Scientist: How does the starting nanobody sit on its target, a bacterial winged helix-turn-helix transcriptional regulator?

Target: MEDDQLSATFAALADPTRRAILARLADGEATVNQLAEPFEMSLQAISKHLKVLERARLITRGRDAQWRPCRLQTAPLETASEWIERYRHVARDRLDRLDKEIQKLKQQQEGQNHE

Starting design: EVQLVESGGGLVQPGGSLRLSCAASGFSNIAVYFIHWVRRAPGKGEELVARMIALFGATYYADSVKGRFTISADISKNTAYLQMNSLRVEDTAVYYCARANRYVPERGWVSAIDHWGQGTLVTVSS

The predicted pose of the binder on its target:
């Protein structure tokens, strides 16, 4: 069941700070200290964001207690992207059907403009 | 099945240009993956030439190619490119397109690759 993981992914992405953290990690790995300074956040505050990202599997952490860099993981982004694309196709199909119905109504309306 | 198919290699004189293509299939969106261009020269190991993840606009270039090569992607075609300008004899190699679903530092990046293309030969010679 992917619904719980998909929800965790979107919840993690719903925060602008977490999106900025991911963008930073796309350019390279970083420790908690390296992330905390440019975001002007305490280590505790940044660590809360990182726990959310880690639970969503959007990042991993090294096992070395002294050197635990965060690294970007993209598998949850793939899943989210596939879900969005499916919705985009459904919306396009609905708009196409609506357009066809509007054209039919215009033709009927023009044919009924008599006196 | 995931496939990466490289094309665009060939013989070119020093100072010339080539554009390599990497057509992806079996997955719908290259933008969310790290896409790598890797080369192997005769008698040498793998060298990471360039890497990108289009979703975030992040790129990396080896010092040996910086300023001469440009990695890019056309998301609508699910295709990545490597534009190679000012080619030198030392750029002669088989060039591979490769995909990864996680970041790994420039040393050790091979462990992150989950799919490789078959390669395209680039020969730079007078």
């Amino acid at each position: 069941m992917e619904d719980d993981q998909l929800s965790a992914t979107f919840a993690a992405l719903a925060d602008p700070t977490r999106r900025a953290i991911l963008a930073r990690l796309a350019d390279g790995e970083a420790t908690v200290n390296q992330l905390a300074e440019p975001f002007e956040m305490s280590l505790q505050a940044i660590s809360k964001h990182l726990k959310v990202l880690e639970r969503a599997r959007l990042i991993t952490r090294g096992r070395d207690a002294q050197w635990r860099p965060c690294r970007l993981q993209t598998a949850p982004l793939e899943t989210a992207s596939e879900w969005i694309e499916r919705y985009r196709h459904v919306a396009r199909d609905r708009l196409d059907r609506l357009d066809k119905e509007i054209q039919k109504l215009k033709q009927q309306q023009e044919g009924q403009n008599h006196e | 099945e995931v496939q990466l198919v490289e094309s665009g290699g060939g013989l070119v004189q020093p100072g010339g240009s080539l554009r390599l293509s990497c057509a992806a299939s079996g997955f719908s969106n290259i933008a969310v993956y790290f896409i790598h261009w890797v080369r192997r020269a005769p008698g040498k190991g793998e060298e990471l030439v360039a890497r990108m993840i289009a979703l975030f606009g992040a790129t990396y270039y080896a010092d040996s190619v910086k300023g001469r090569f440009t990695i890019s992607a056309d998301i609508s075609k699910n295709t990545a490119y490597l534009q190679m300008n000012s080619l030198r004899v030392e750029d002669t190699a088989v060039y591979y397109c490769a995909r990864a679903n996680r970041y790994v530092p420039e040393r050790g990046w091979v462990s992150a690759i989950d799919h490789w293309g078959q390669g395209t030969l680039v020969t730079v010679s007078s």

Colleague: Every structure and outcome here is computed, not measured. The binder's CDR2 sets Phe56 against a hydrophobic patch on the target's helices, CDR1 runs from target Leu72 to Ser81, and CDR3 pairs its backbone with target Leu72 and Thr74. Numbering is sequential along each chain, rather than by an antibody scheme. Each step is compared with the incumbent, the best design so far.

Scientist: What happens with Phe56Thr in CDR2 and Ala100Ser in CDR3?

Colleague: Predicted binding is much weaker, and no reliable pose emerges. Phe56 lies against target Leu22, Ala23, Ala26, Leu72 and Leu77, while Ala100 only grazes target Thr74. A small, polar threonine probably cannot cover that patch, though the two changes are not separated.

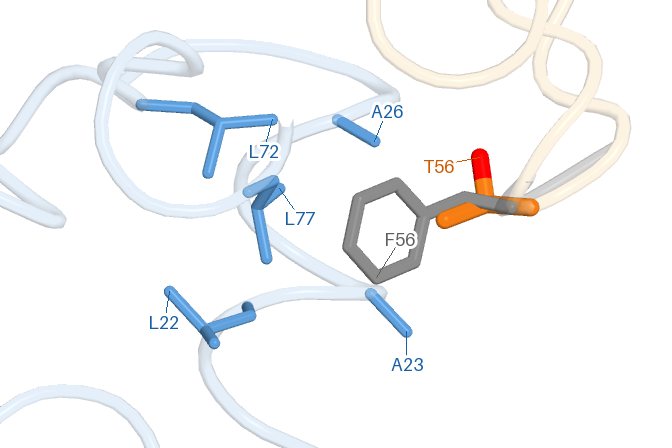
Phe56Thr overlaid on the incumbent's pose near target Leu22, Ala26 and Leu77, with the old side chain gray, the new one orange and target residues blue. The close-ups each come from a single predicted structure, whose polar contacts are dashed; the discussion ignores those that don't recur across predictions.

Scientist: And Tyr103Arg, in CDR3?

Colleague: It ranks lower. Tyrosine rests on the target's Gly28 and Glu29 loop. Arginine keeps the backbone pairing with target Leu72 and hydrogen bonds to the backbone of target Asp27, but the loop packing goes, as does binder Pro105's contact with target Arg71. The ring seems worth more than the new bond.

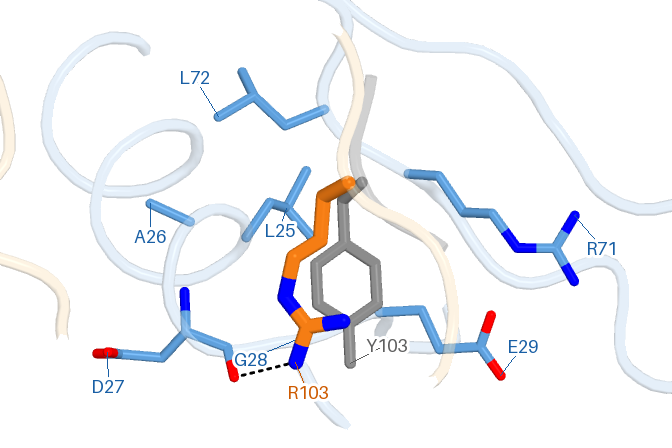
Tyr103Arg beside target Asp27, Gly28, Glu29 and Leu72.

Scientist: How about Val32Ala with Phe34Ile, both in CDR1?

Colleague: That variant is predicted to bind far more weakly and cannot be placed with confidence. Val32 contacts target Leu77 and Glu78, with its backbone bonded to Thr74, and Phe34 covers target Leu72 and Thr74. Both replacements remove nonpolar bulk, so either could be responsible.

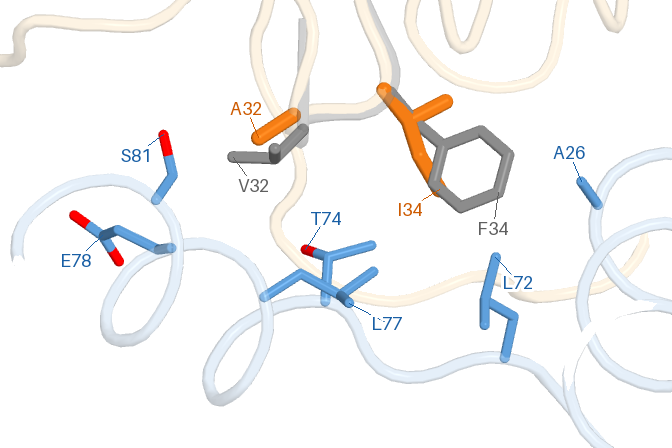
Val32Ala and Phe34Ile overlaid on the incumbent's pose, with target Leu72, Thr74, Leu77 and Glu78.

Scientist: What do Arg102Gly and Tyr103Trp do together in CDR3?

Colleague: They are expected to enhance affinity, and this becomes the incumbent. Tryptophan retains tyrosine's contacts and also reaches target Arg71, plausibly because its ring system is broader. Glycine gives up arginine's packing against target Gln73, and binder Ala58 loses touch with target Asp27.

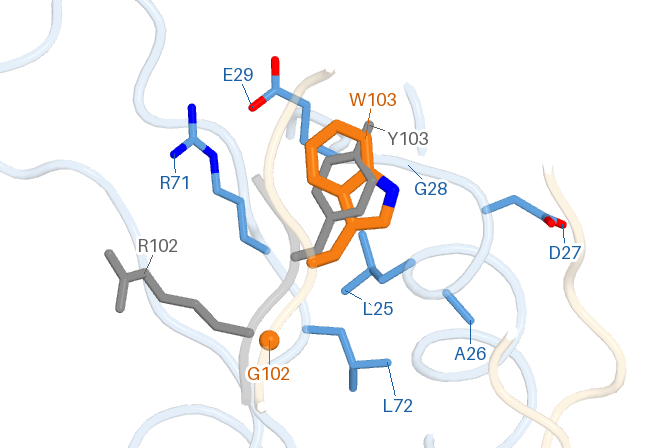
Tyr103Trp and Arg102Gly with target Gly28, Glu29, Arg71 and Leu72.

Scientist: What if Gly102Arg puts the arginine back?

Colleague: Predicted binding is essentially unchanged, so the incumbent keeps glycine. The contacts with target Gln73 and Asp27 return, while binder Phe34 loses target Thr74. This variant differs from the start only by Tyr103Trp, which points to tryptophan as the source of the previous gain.

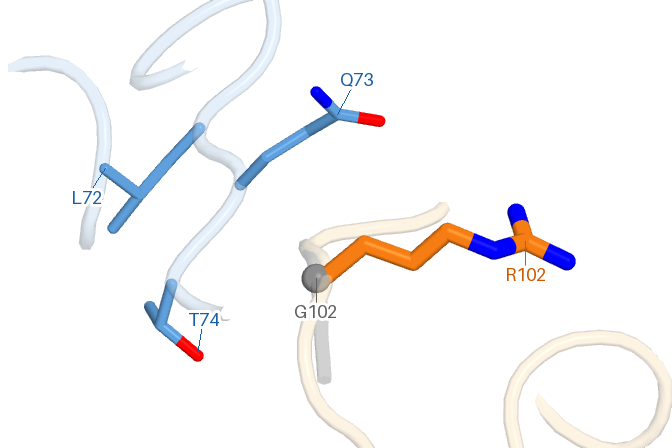
Gly102Arg next to target Leu72, Gln73 and Thr74.

Scientist: And Phe34Tyr in CDR1 with Leu55Asn in CDR2?

Colleague: The pair ranks far lower, with no dependable pose. In the incumbent, Phe34 sits against target Ala26, Leu72 and Thr74, and Leu55 just brushes target Leu77. Burying a hydroxyl in that largely nonpolar spot could be costly, but the asparagine may contribute too.

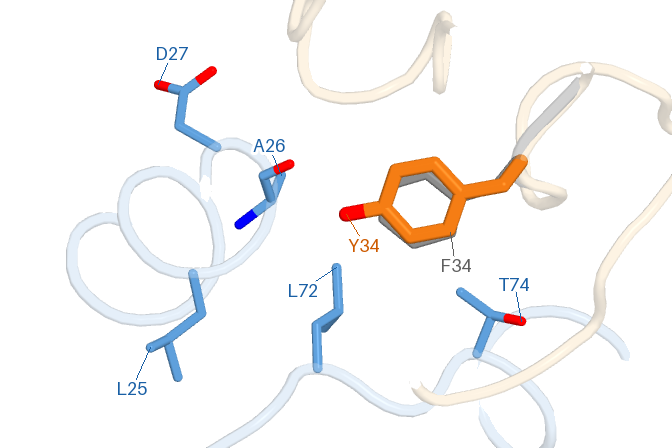
Phe34Tyr overlaid on the incumbent's pose near target Ala26, Leu72 and Thr74.

Scientist: How do Asn101Gly and Trp103Tyr fare in CDR3?

Colleague: Predicted binding is much weaker, and the pose is uncertain. Asn101 normally hydrogen bonds through its backbone to target Thr74, while Trp103 spans target Gly28, Glu29 and Arg71. Tyrosine supports a defined pose in the starting design, so suspicion falls mainly on the glycine.

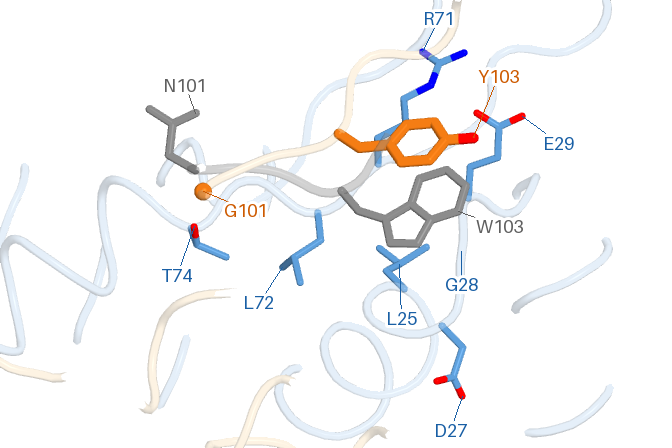
Trp103Tyr and Asn101Gly with target Gly28, Glu29, Arg71 and Thr74.

Scientist: And Asn101Gly alone?

Colleague: It too ranks far lower, again without a trustworthy pose, so this change is enough by itself. Glycine could in principle make the same backbone bonds to target Thr74. Its flexibility may instead loosen the loop shape that presents them.

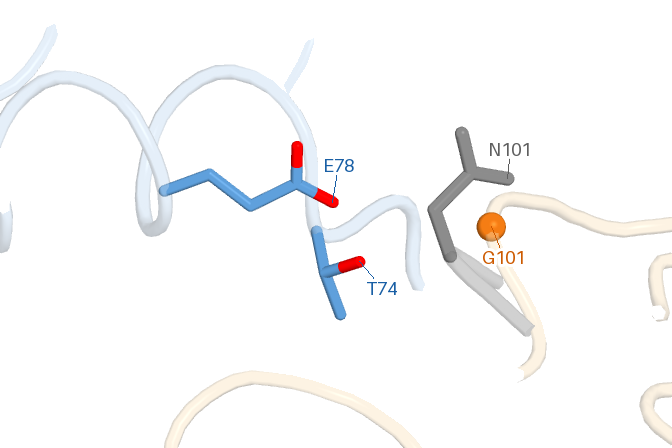
Asn101Gly overlaid on the incumbent's pose beside target Thr74 and Glu78.

Scientist: What about Gly108Glu, further along CDR3?

Colleague: This design is predicted to bind more tightly and takes over as incumbent. Glycine has no lasting target contact, whereas glutamate forms a salt bridge with target Arg71. Binder Ala58 also regains target Asp27. Pairing opposite charges is a likely reason for the gain.

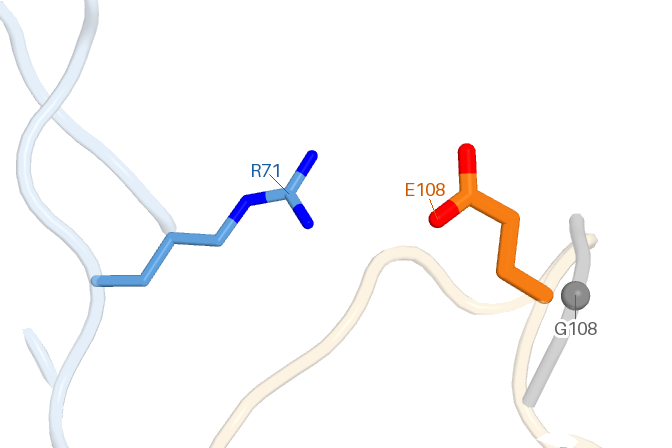
Gly108Glu with target Arg71.

Scientist: What comes of Phe34His in CDR1 plus Trp103Met in CDR3?

Colleague: They are expected to reduce affinity sharply. Histidine only skims target Ala26 and Leu72, where phenylalanine packs against the leucine. Methionine keeps the backbone pairing but loses tryptophan's packing. Binder Val32's bond to target Thr74 and the new salt bridge also disappear. Both large rings may help seat the loops, but their shares are unclear.

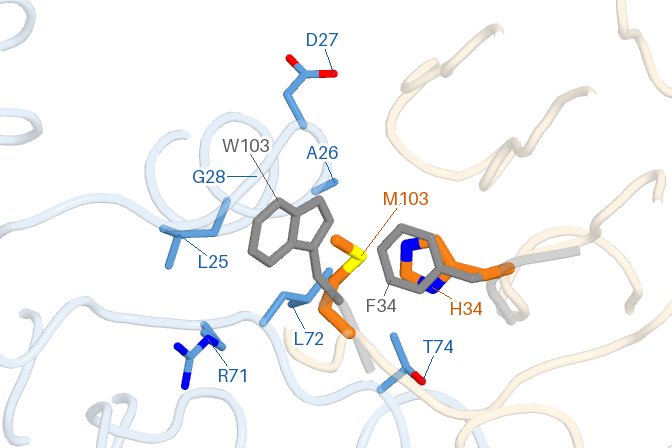
Trp103Met and Phe34His among target Ala26, Gly28, Arg71 and Leu72.

Scientist: And Ile53Trp in CDR2 with Asn101Leu in CDR3?

Colleague: The variant ranks far lower, and its placement is unreliable. Ile53 lightly touches target Ala26, Leu72 and Thr74, so tryptophan might crowd that space. Leucine might equally disturb the bonds from binder position 101 to target Thr74.

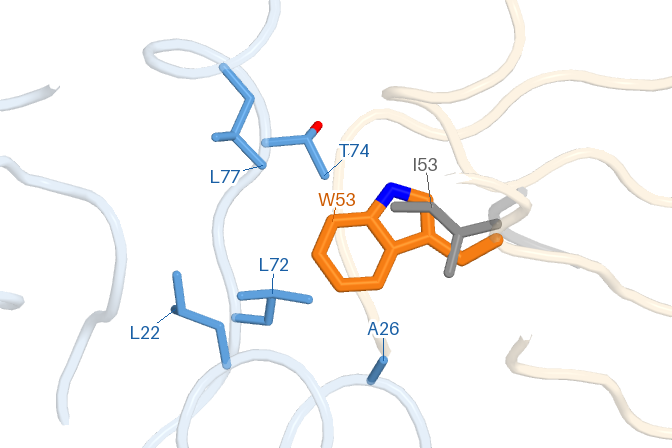
Ile53Trp near target Ala26, Leu72 and Thr74.

Scientist: How does Ala58Arg in CDR2 do alongside Gly102Met in CDR3?

Colleague: Predicted binding is far weaker, with no convincing pose. Ala58 fits against target Ala26 and Asp27, while Gly102 makes only glancing contact with target Leu72 through Thr74. Since position 102 accepts a long arginine, crowding at 58 is the likelier cause, though it is not isolated.

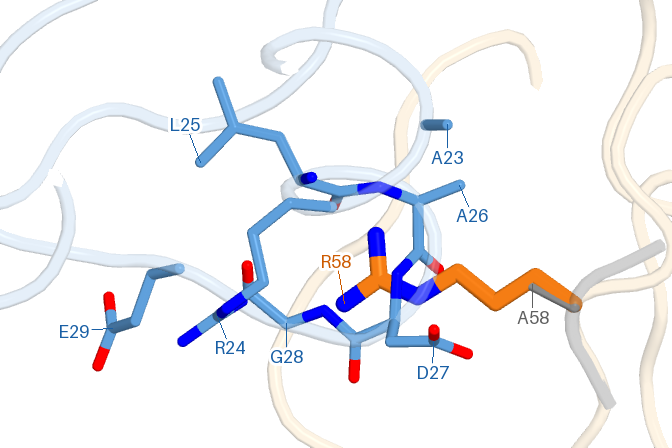
Ala58Arg overlaid on the incumbent's pose by target Ala26 and Asp27.

Scientist: What does Trp103Asn do?

Colleague: It is predicted to bind more weakly. Asparagine keeps the pairing with target Leu72 and bonds to the backbone of target Leu25 and Ala26, but gives up packing against Gly28, Glu29 and Arg71. As with arginine here, polar bonds apparently do not replace an aromatic face.

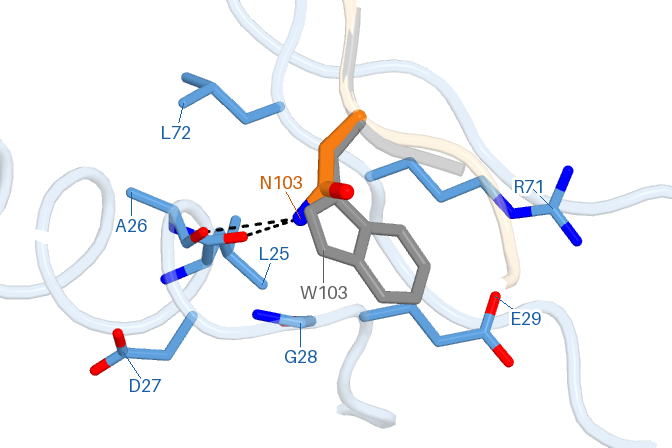
Trp103Asn with target Leu25, Ala26, Gly28, Glu29 and Arg71.

Scientist: And Tyr33Phe, in CDR1?

Colleague: It ranks about level, and the incumbent stays. The hydrogen bond to target Glu78 goes while the ring still leans on that residue, suggesting that the hydroxyl adds little.

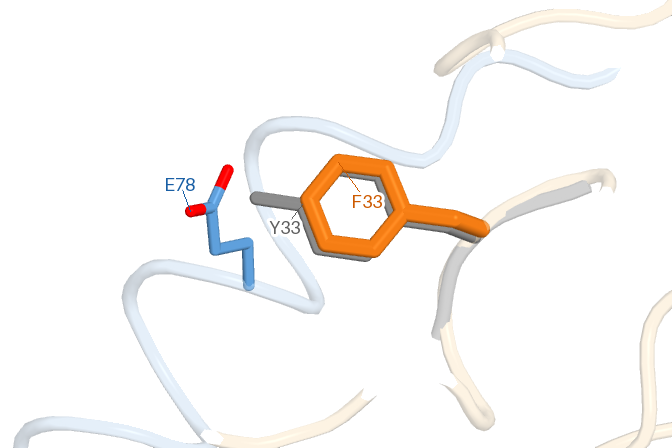
Tyr33Phe beside target Glu78.

Scientist: What about Ser28Thr in the same loop?

Colleague: Expected affinity hardly moves, so serine is kept. Serine grazes target Ser81, Glu82 and Glu85, and threonine grazes only Glu82. An extra methyl group probably matters little at so loose a contact.

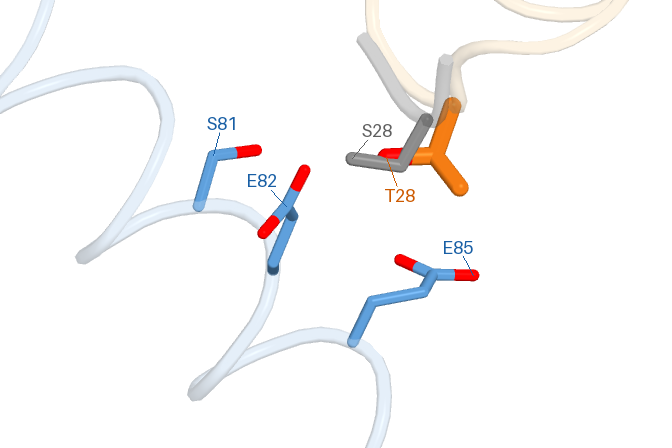
Ser28Thr near target Ser81, Glu82 and Glu85.

Scientist: How does Phe56Trp fare in CDR2?

Colleague: Predicted binding is about the same, and phenylalanine remains. Both rings cover target Leu22, Ala23, Ala26, Leu72 and Leu77. The patch seems to have room for the larger aromatic without rewarding it.

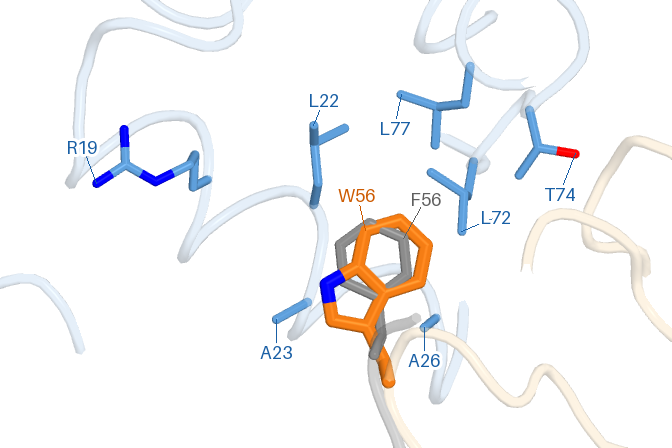
Phe56Trp with target Leu22, Ala23, Ala26, Leu72 and Leu77.

Scientist: And Pro105Met with Glu108Ile, in CDR3?

Colleague: That combination ranks much lower. Proline's packing and glutamate's salt bridge, both with target Arg71, are lost. Methionine merely brushes target Glu29, and isoleucine finds no steady partner. Losing proline's rigidity may also matter, but neither change can be singled out.

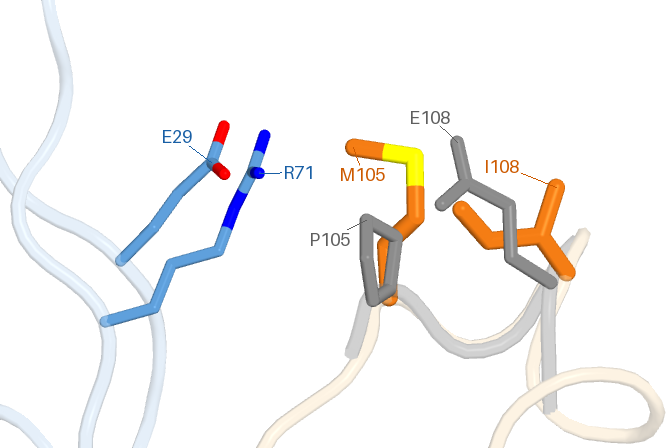
Pro105Met and Glu108Ile with target Glu29 and Arg71.

Scientist: What happens with Gly102Arg and Trp109Tyr, also in CDR3?

Colleague: Predicted binding is stronger, making this the incumbent. Arginine packs against target Gln73, which glycine scarcely reaches. Neither residue at 109 holds a steady target contact, and binder Glu108's salt bridge is lost, so the contacts do not explain the gain. Gly102Arg alone is neutral in an earlier background, which hints at a role for Tyr109 or the combination.

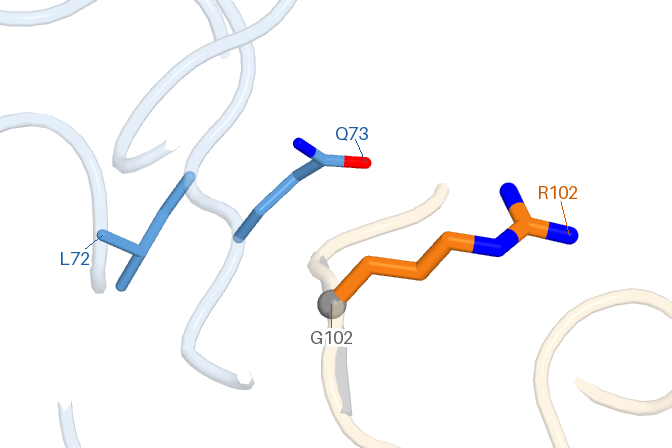
Gly102Arg beside target Leu72 and Gln73.

Scientist: Which design is best overall?

Colleague: This last incumbent, which ranks far higher than the start and has a confidently predicted interface. It carries Tyr103Trp, Gly108Glu and Trp109Tyr, with position 102 back at arginine.

Final design: EVQLVESGGGLVQPGGSLRLSCAASGFSNIAVYFIHWVRRAPGKGEELVARMIALFGATYYADSVKGRFTISADISKNTAYLQMNSLRVEDTAVYYCARANRWVPEREYVSAIDHWGQGTLVTVSS

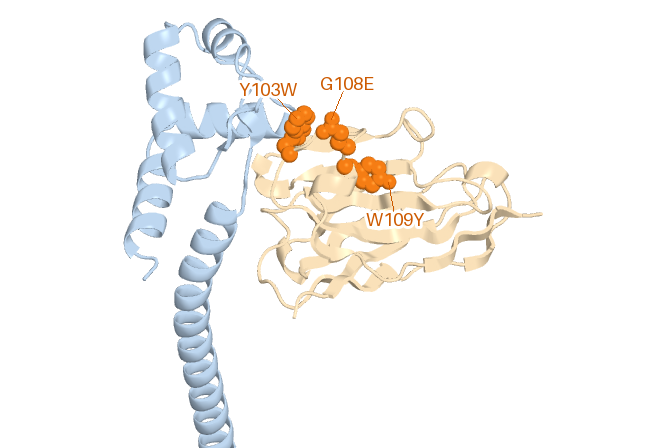
The whole final complex, with the target pale blue, the binder pale orange and the side chains that differ from the start as orange spheres.

Scientist: So what does this target want from a binder?

Colleague: The predictions favor aromatic rings at two sites: phenylalanine or tryptophan at binder position 56 on the hydrophobic helical patch, and tryptophan at 103 across target Gly28, Glu29 and Arg71. They also favor keeping binder Asn101 and CDR3's backbone pairing with target Leu72 and Thr74. Glutamate at binder position 108 helps, although its salt bridge does not persist in the final design.

On the less direct evidence of paired changes, they favor nonpolar Val32 and Phe34, a small Ala58, Pro105, and Tyr109 together with Arg102 in the binder. Positions 28 and 33 tolerate conservative changes. The predictions argue against glycine at 101 and against trading the ring at 103 for polar bonds, and probably also against a small polar residue at 56 or added bulk at 53 and 58.